Researcher: The target is the pyridoxamine 5'-phosphate oxidase N-terminal domain-containing protein from Actinomycetes.

Target sequence: MTPLPQLAERSGFLIENGRFTTLATHGPDGAWASTVNYVPLRNPLRLLWYSLRRAQHSRNIEADPRISGSIYLTELPGFGLDGAQFTGTARPVEPDELGELSTWYYERNFPDEEVRRQWRLPLDEFRGDGPRRFYLLEVHRWWLLDIDQWLVDKNDQRIAVPLDAVRGRAVDGAGSAGVR

Starting minibinder: GREEKARRVEALVRRALRKFAERGSDSRSDRQMRRALEELLELAKRGEFTDEQADALAAYLFNEFS

Modelled complex:
Amino acid sequence: MTPLPQLAERSGFLIENGRFTTLATHGPDGAWASTVNYVPLRNPLRLLWYSLRRAQHSRNIEADPRISGSIYLTELPGFGLDGAQFTGTARPVEPDELGELSTWYYERNFPDEEVRRQWRLPLDEFRGDGPRRFYLLEVHRWWLLDIDQWLVDKNDQRIAVPLDAVRGRAVDGAGSAGVR
Amino acid sequence: GREEKARRVEALVRRALRKFAERGSDSRSDRQMRRALEELLELAKRGEFTDEQADALAAYLFNEFS
Repeated sequence: MTPLPQLAERSGFLIENGRFTTLATHGPDGAWASTVNYVPLRNPLRLLWYSLRRAQHSRNIEADPRISGSIYLTELPGFGLDGAQFTGTARPVEPDELGELSTWYYERNFPDEEVRRQWRLPLDEFRGDGPRRFYLLEVHRWWLLDIDQWLVDKNDQRIAVPLDAVRGRAVDGAGSAGVR
Repeated sequence: GREEKARRVEALVRRALRKFAERGSDSRSDRQMRRALEELLELAKRGEFTDEQADALAAYLFNEFS
């Protein structure tokens, strides 16, 4: 049985290094899968991305916020892989939180100021009559791949991880020495 | 390796620029993105783009066209 600190470490690595998540949404024609570039926020665990409002997954989310998804990394050192599945609810970012969240997205995603300047879209693209929105997903449940147990008994079980272990702990403030 | 990544980046940028031409849109944000794509295209032809610039393209393509 994997100890909780190791599950937290695996979860943190996937969250911080995944860059892309595949979302499962649903609409009038059934299930829809789409992949977006996200950045995480850890307290509580949330995923932040932007998309066109007219994209199918955006329309699905705005009609029904309940979604699920996955994050996987492959080709890790030593031919390693890891993966997670999650459920949650997503919504468009509201105008009064847009400044802060868009800044978080661009600074976390593009740490080089020149690259960030070139690729950052104006705020008006994400509000009012603009064609895009930021979306914020709050994760409600989180599971990790259980390769070790699968190799032993071939059961298709995921490891449920308590969200307290995934959120990066409440004591990791802005003044903390490096994040692990 | 690196040469293959450069060819892939160039191909993706050319496709994105073609989609802009098909739209006929000339908004301020469209012009900004077209300039970013054109600059990356020239870097990719010379193999001079950074990993962060390639990552920026990937993030843009997924969020814009998914």

Modeller: All structures and outcomes here are computed predictions, plausible but not verified by measurement.

Researcher: The first trial is p.Glu64Arg, at a binder glutamate that forms a salt bridge with target Arg132. Is it true that the variant and the start bind about equally?

Modeller: False; the variant is predicted to bind worse. Arg64 rests against Arg132 and makes a backbone hydrogen bond to it, but trading attraction for repulsion probably outweighs that.

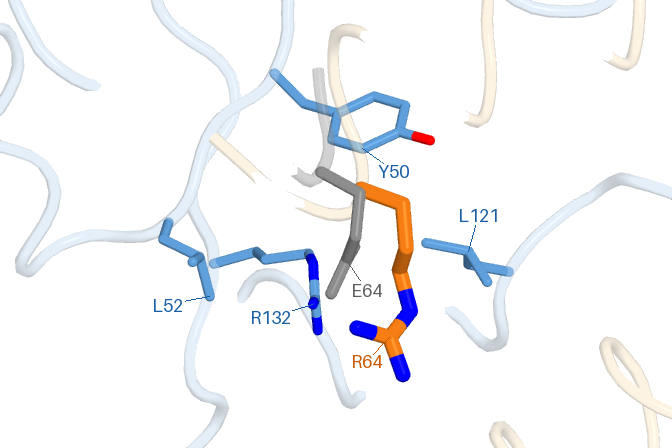
Replacement p.Glu64Arg, with the old side chain gray, the new one orange, and target Tyr50, Leu52, Leu121 and Arg132 blue. In every panel, a dashed line is a polar contact in that particular model; the text goes by what most predictions agree on, which may be fewer bonds.

Researcher: Binder Phe62 lies against target Phe20 and Thr35. Would p.Phe62Val outcompete the running best, still the start?

Modeller: Plausibly not; the predictions look evenly matched. Valine keeps both neighbours and adds target Val36, so the aromatic ring seems dispensable.

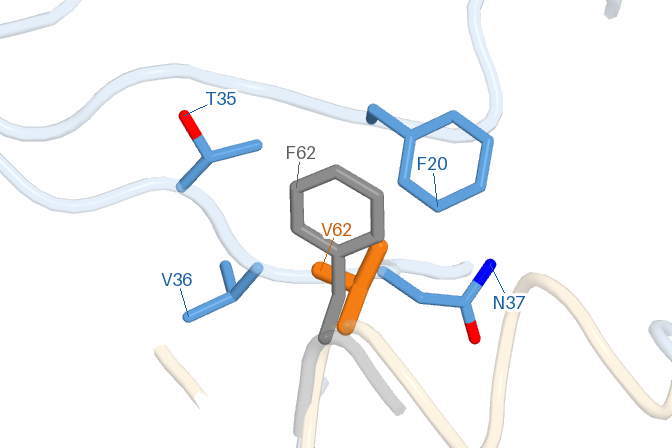
Replacement p.Phe62Val beside target Phe20, Thr35 and Val36.

Researcher: Binder Ser29 hydrogen-bonds to target Glu125. Is binding worse or better with p.Ser29Tyr?

Modeller: Neither; predicted binding is about unchanged. Tyrosine touches target Leu121, Glu125 and Arg132, and its hydrogen bond to Arg132 may simply offset the one lost.

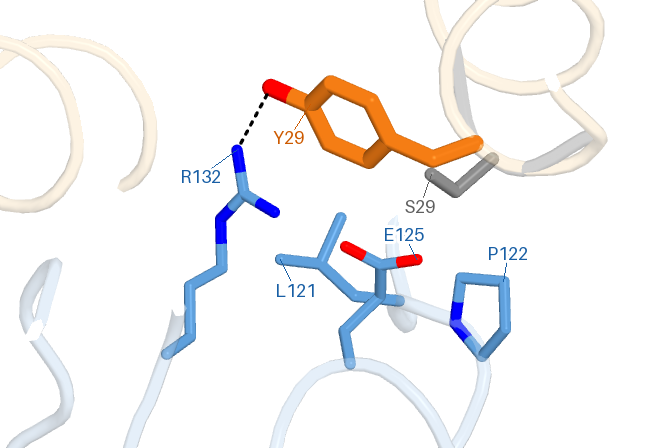
Replacement p.Ser29Tyr beside target Leu121, Glu125 and Arg132.

Researcher: Leu57, in the binder's third helix, leans on target Trp119. Does p.Leu57Gly help or hurt?

Modeller: It helps in the prediction, and the variant becomes the running best. Glycine only grazes Trp119 and usually destabilizes helices, so the gain is not obvious from its contacts. Perhaps removing bulk lets the large tryptophan ring settle better against the binder.

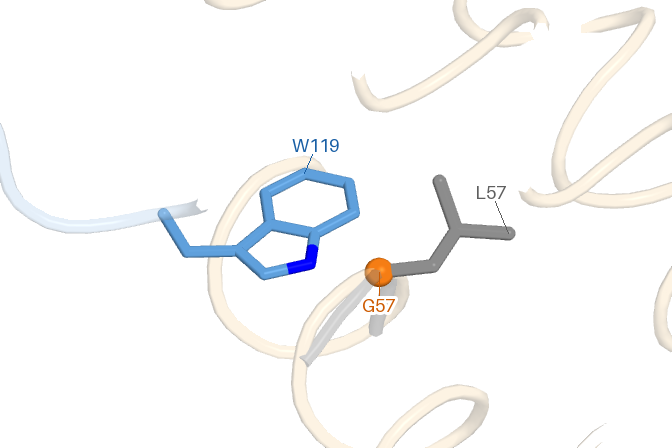
Replacement p.Leu57Gly beside target Trp119.

Researcher: In the same helix, Asp55 makes a salt bridge and a backbone hydrogen bond with target Arg19. Does p.Asp55Phe impair binding?

Modeller: No, it improves predicted binding and is carried forward with Gly57. The ring spreads across target Arg19, Phe20, Asn37, Asn109 and Phe110. Covering this partly aromatic patch is probably worth more than the charge pair.

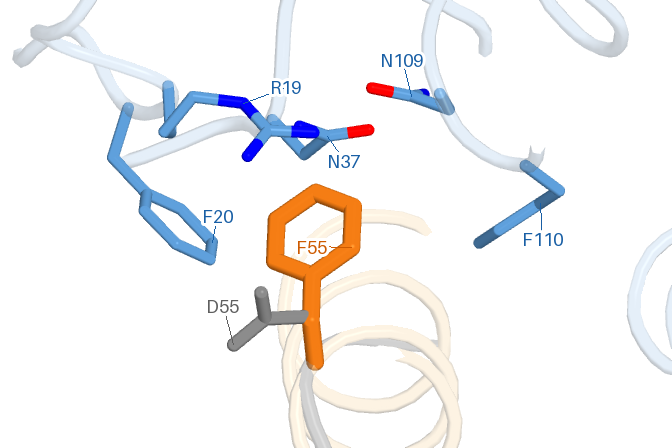
Replacement p.Asp55Phe among target Arg19, Phe20, Asn37, Asn109 and Phe110.

Researcher: Binder Phe55 now covers that patch, Ala56 touches target Phe110 and Trp119, and Phe62 meets target Phe20 and Thr35. With p.Phe55Asp + p.Ala56Leu + p.Phe62Ile, is binding tightened or loosened?

Modeller: Greatly loosened, by the look of the prediction. Asp55 touches only target Arg19, while Leu56 adds target Val115 and Ile62 adds target Val36. Binder Leu40 loses contact with Trp119, and binder Glu52 with Val115. Undoing Phe55 probably costs something, and leucine may crowd its site, but their shares cannot be separated.

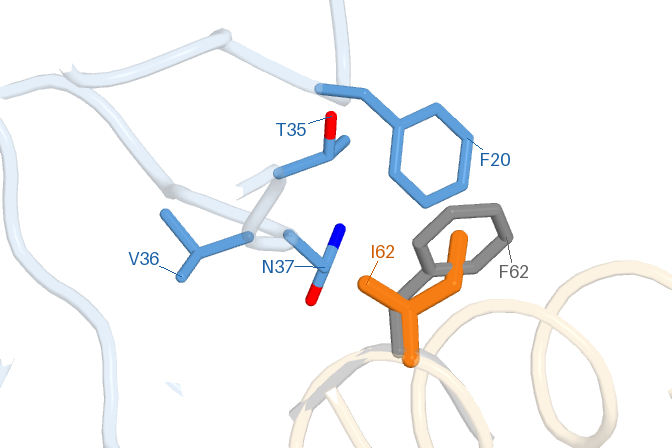
Replacement p.Phe62Ile beside target Phe20, Thr35 and Val36.

Researcher: Ser66, at the binder's end, hydrogen-bonds to the backbone of target Thr35. True or false: the p.Ser66Asn variant and the running best bind about equally?

Modeller: True, as modelled, so serine stays. Asparagine makes the same backbone contact, which suggests either polar side chain serves.

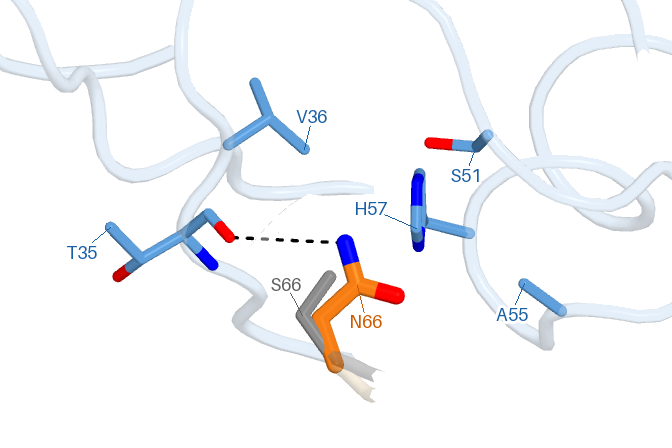
Replacement p.Ser66Asn near target Thr35, Val36 and His57.

Researcher: Would p.Ser66Leu, replacing that same partner of target Thr35, outcompete the running best?

Modeller: No, it is expected to lose. Leucine finds no lasting contact, probably because its side chain cannot supply the hydrogen bond that serine and asparagine both make.

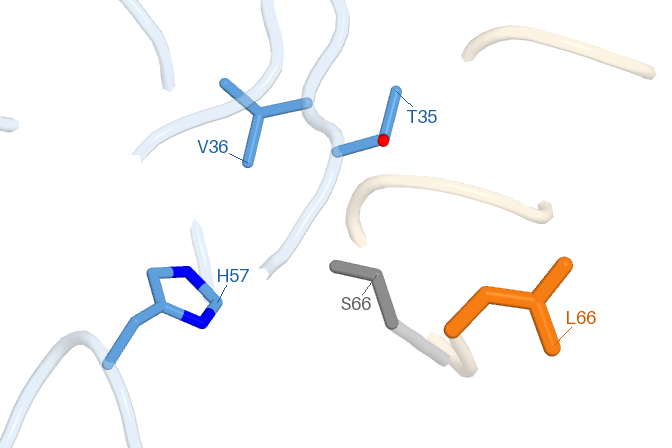
Replacement p.Ser66Leu near target Thr35, Val36 and His57.

Researcher: Binder Gly57 hardly reaches target Trp119. Is binding worse or better with p.Gly57Tyr?

Modeller: Far worse, in the prediction. Tyrosine presses on Trp119, but binder Leu40 loses that ring, and binder Glu52 comes close to the like charge of target Asp112. As with leucine here, bulk plausibly disturbs how the binder sits.

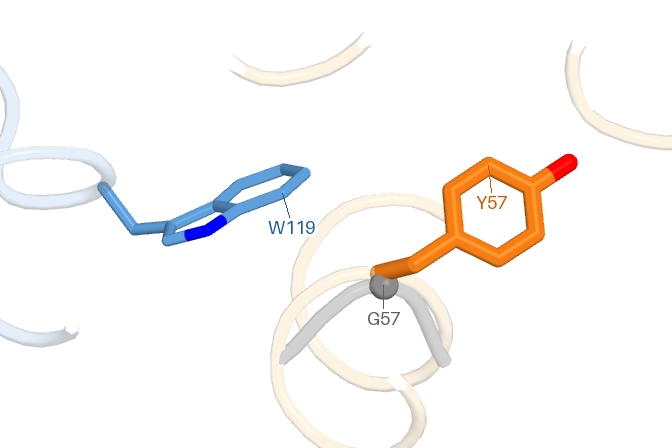
Replacement p.Gly57Tyr beside target Trp119.

Researcher: Binder Arg23, in the first helix, sits near target Arg132, and Ser29 bonds to target Glu125. Binder Glu52 touches target Phe110, Asp112 and Val115, hydrogen-bonding to the Asp112 backbone. Does p.Arg23Tyr + p.Ser29Tyr + p.Glu52Trp help or hurt?

Modeller: It hurts predicted binding badly. Tyr23 has no stable partner, Tyr29 touches target Pro122 and Glu125, and Trp52 reaches only target Pro111. Since Tyr29 alone is tolerated in the starting design, losing Glu52's hold on the target loop is a plausible cause, though it is not isolated.

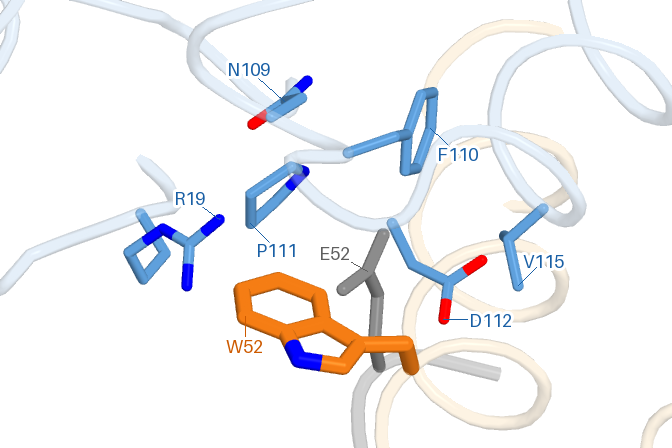
Replacement p.Glu52Trp near target Phe110, Pro111, Asp112 and Val115.

Researcher: In the binder's second helix, Arg28 has no regular target contact and Ser29 bonds to target Glu125. Binder Phe62 meets target Phe20 and Thr35. Does p.Arg28Glu + p.Ser29Ala + p.Phe62Asn impair binding?

Modeller: No, computed binding improves, and all three replacements join the running best. Glu28 also lacks a steady partner, Ala29 touches Glu125 without the hydrogen bond, and Asn62 keeps only Phe20. These contacts do not explain the gain, and no single replacement can be credited.

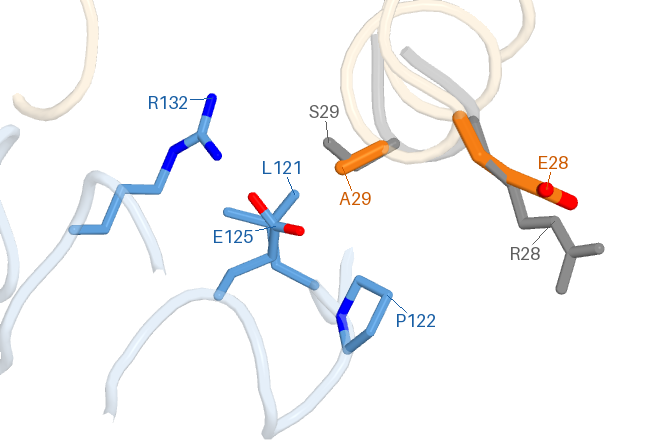
Replacements p.Arg28Glu + p.Ser29Ala with target Leu121, Pro122, Glu125 and Arg132.

Researcher: Binder Ala36 touches target Gln118 and Trp119, Phe55 covers the patch around target Phe20 and Phe110, and Gly57 skims Trp119. With p.Ala36Val + p.Phe55Asn + p.Gly57Ala, is binding tightened or loosened?

Modeller: Loosened, going by the prediction. Val36 keeps the same neighbours and Ala57 rests on Trp119. Asn55 hydrogen-bonds to target Arg19 but abandons the rest of the patch. The missing ring, the added methyl at 57, or both could be responsible.

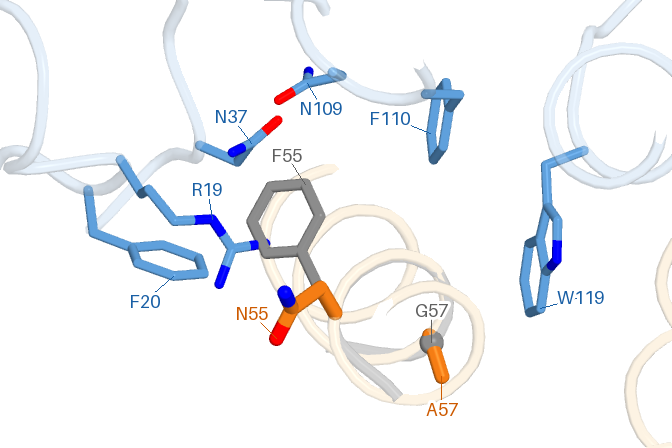
Replacements p.Phe55Asn + p.Gly57Ala with target Arg19, Phe20, Phe110 and Trp119.

Researcher: Would p.Ala36Val alone, at that site against target Gln118 and Trp119, outcompete the running best?

Modeller: Plausibly not; they are modelled as evenly matched, so alanine stays. Valine touches the same residues and apparently fits. That points to positions 55 and 57 for the previous loss, without separating them.

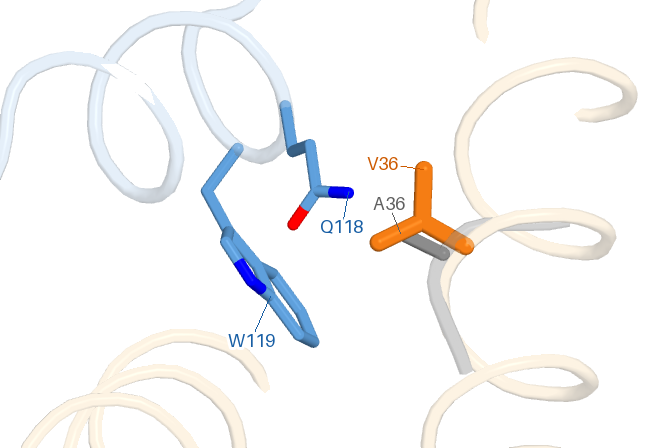
Replacement p.Ala36Val beside target Gln118 and Trp119.

Researcher: Binder Ala56 nestles against target Phe110 and Trp119. Is binding worse or better with p.Ala56Trp?

Modeller: Predicted binding is far worse. Trp56 touches target Asn109 and Phe110 but leaves Trp119. Despite some new contacts elsewhere, binder Leu40 also loses Trp119, and binder Glu52 lets go of target Asp112. The ring is probably too large for this space.

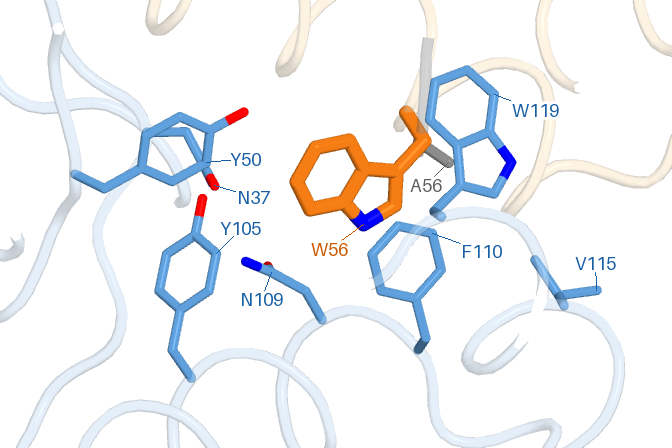
Replacement p.Ala56Trp among target Asn109, Phe110 and Trp119.

Researcher: Binder Ala36 meets target Gln118 and Trp119, and Asn62 meets target Phe20. Binder Asn63 hydrogen-bonds to target Tyr105 and the backbones of target Asn37 and Tyr50. Does p.Ala36Asn + p.Asn62Trp + p.Asn63Leu help or hurt?

Modeller: It hurts greatly, as computed. Asn36 gains hydrogen bonds to Gln118, and Trp62 bonds to the backbone of target Thr35, but Leu63 merely rests on target Val36, Asn37 and Tyr50. Binder Gln32 and Leu40 also lose their holds on target Arg120 and Trp119, respectively. Depriving the target's polar groups of Asn63 is a likely cause, though the other replacements may contribute.

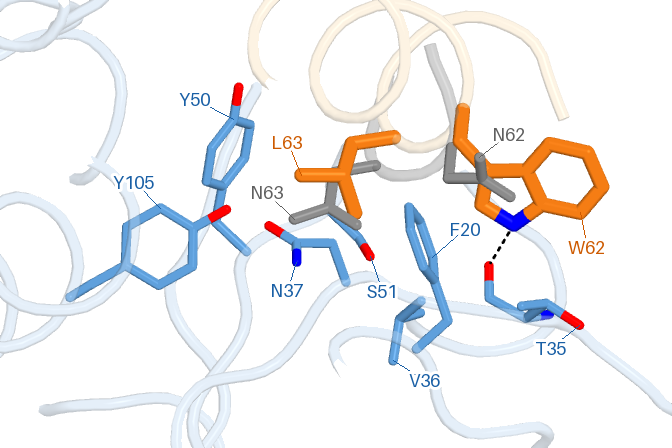
Replacements p.Asn62Trp + p.Asn63Leu with target Phe20, Thr35, Asn37, Tyr50 and Tyr105.

Researcher: Does p.Ala56Ile, replacing the alanine against target Phe110 and Trp119, impair binding?

Modeller: Yes, predicted binding is severely impaired. Isoleucine keeps both neighbours and adds target Val115, but binder Leu40 loses Trp119, binder Phe55 loses Phe110, and binder Glu52 nears the negative charge of target Asp112. As with tryptophan, and possibly leucine, extra volume seems to dislodge surrounding contacts.

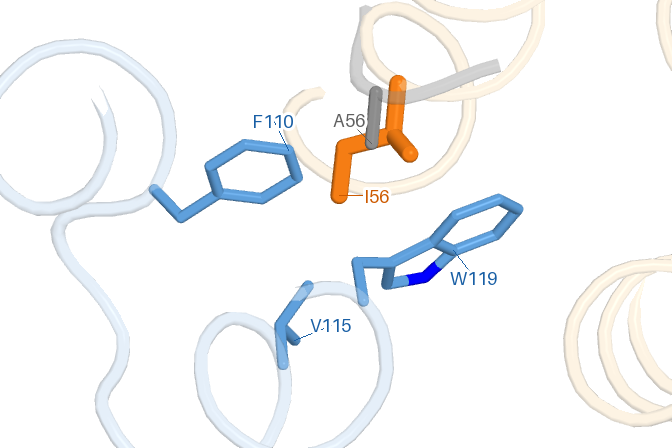
Replacement p.Ala56Ile beside target Phe110, Val115 and Trp119.

Researcher: Which design is best overall?

Modeller: The one carrying p.Arg28Glu + p.Ser29Ala + p.Asp55Phe + p.Leu57Gly + p.Phe62Asn, which is predicted to bind far better than the start.

Final sequence: GREEKARRVEALVRRALRKFAERGSDSEADRQMRRALEELLELAKRGEFTDEQAFAGAAYLNNEFS

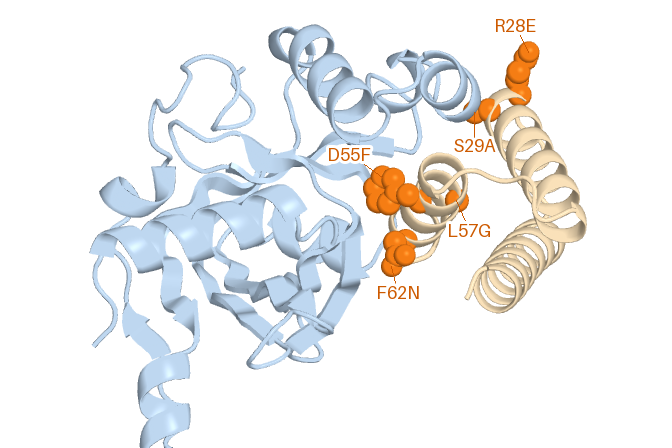
The final complex, with the target pale blue, the binder pale orange, and side chains that differ from the start as orange spheres.

Researcher: What does this target want from a binder?

Modeller: The predictions favor a close fit around target Trp119, supplied by binder Met33, Ala36, Leu37, Leu40, Ala56 and Tyr60. Small residues do best at two binder positions, alanine at 56 and glycine at 57, while 36 also accepts valine. At 55, they favor phenylalanine over aspartate for covering the patch around target Phe20 and Phe110.

They also favor keeping the binder's polar anchors: Glu64 opposite target Arg132, and serine or asparagine at 66 for the backbone of target Thr35. Binder Asn63 against the target's strands and Glu52 against its loop look worth keeping too, though that evidence comes from combined replacements. Binder positions 29 and 62 are more permissive.

The things to avoid are bulk at 56 or 57, positive charge at 64, and nonpolar side chains in place of those anchors. A larger residue can add contacts of its own and still weaken predicted binding, apparently by unseating its neighbours.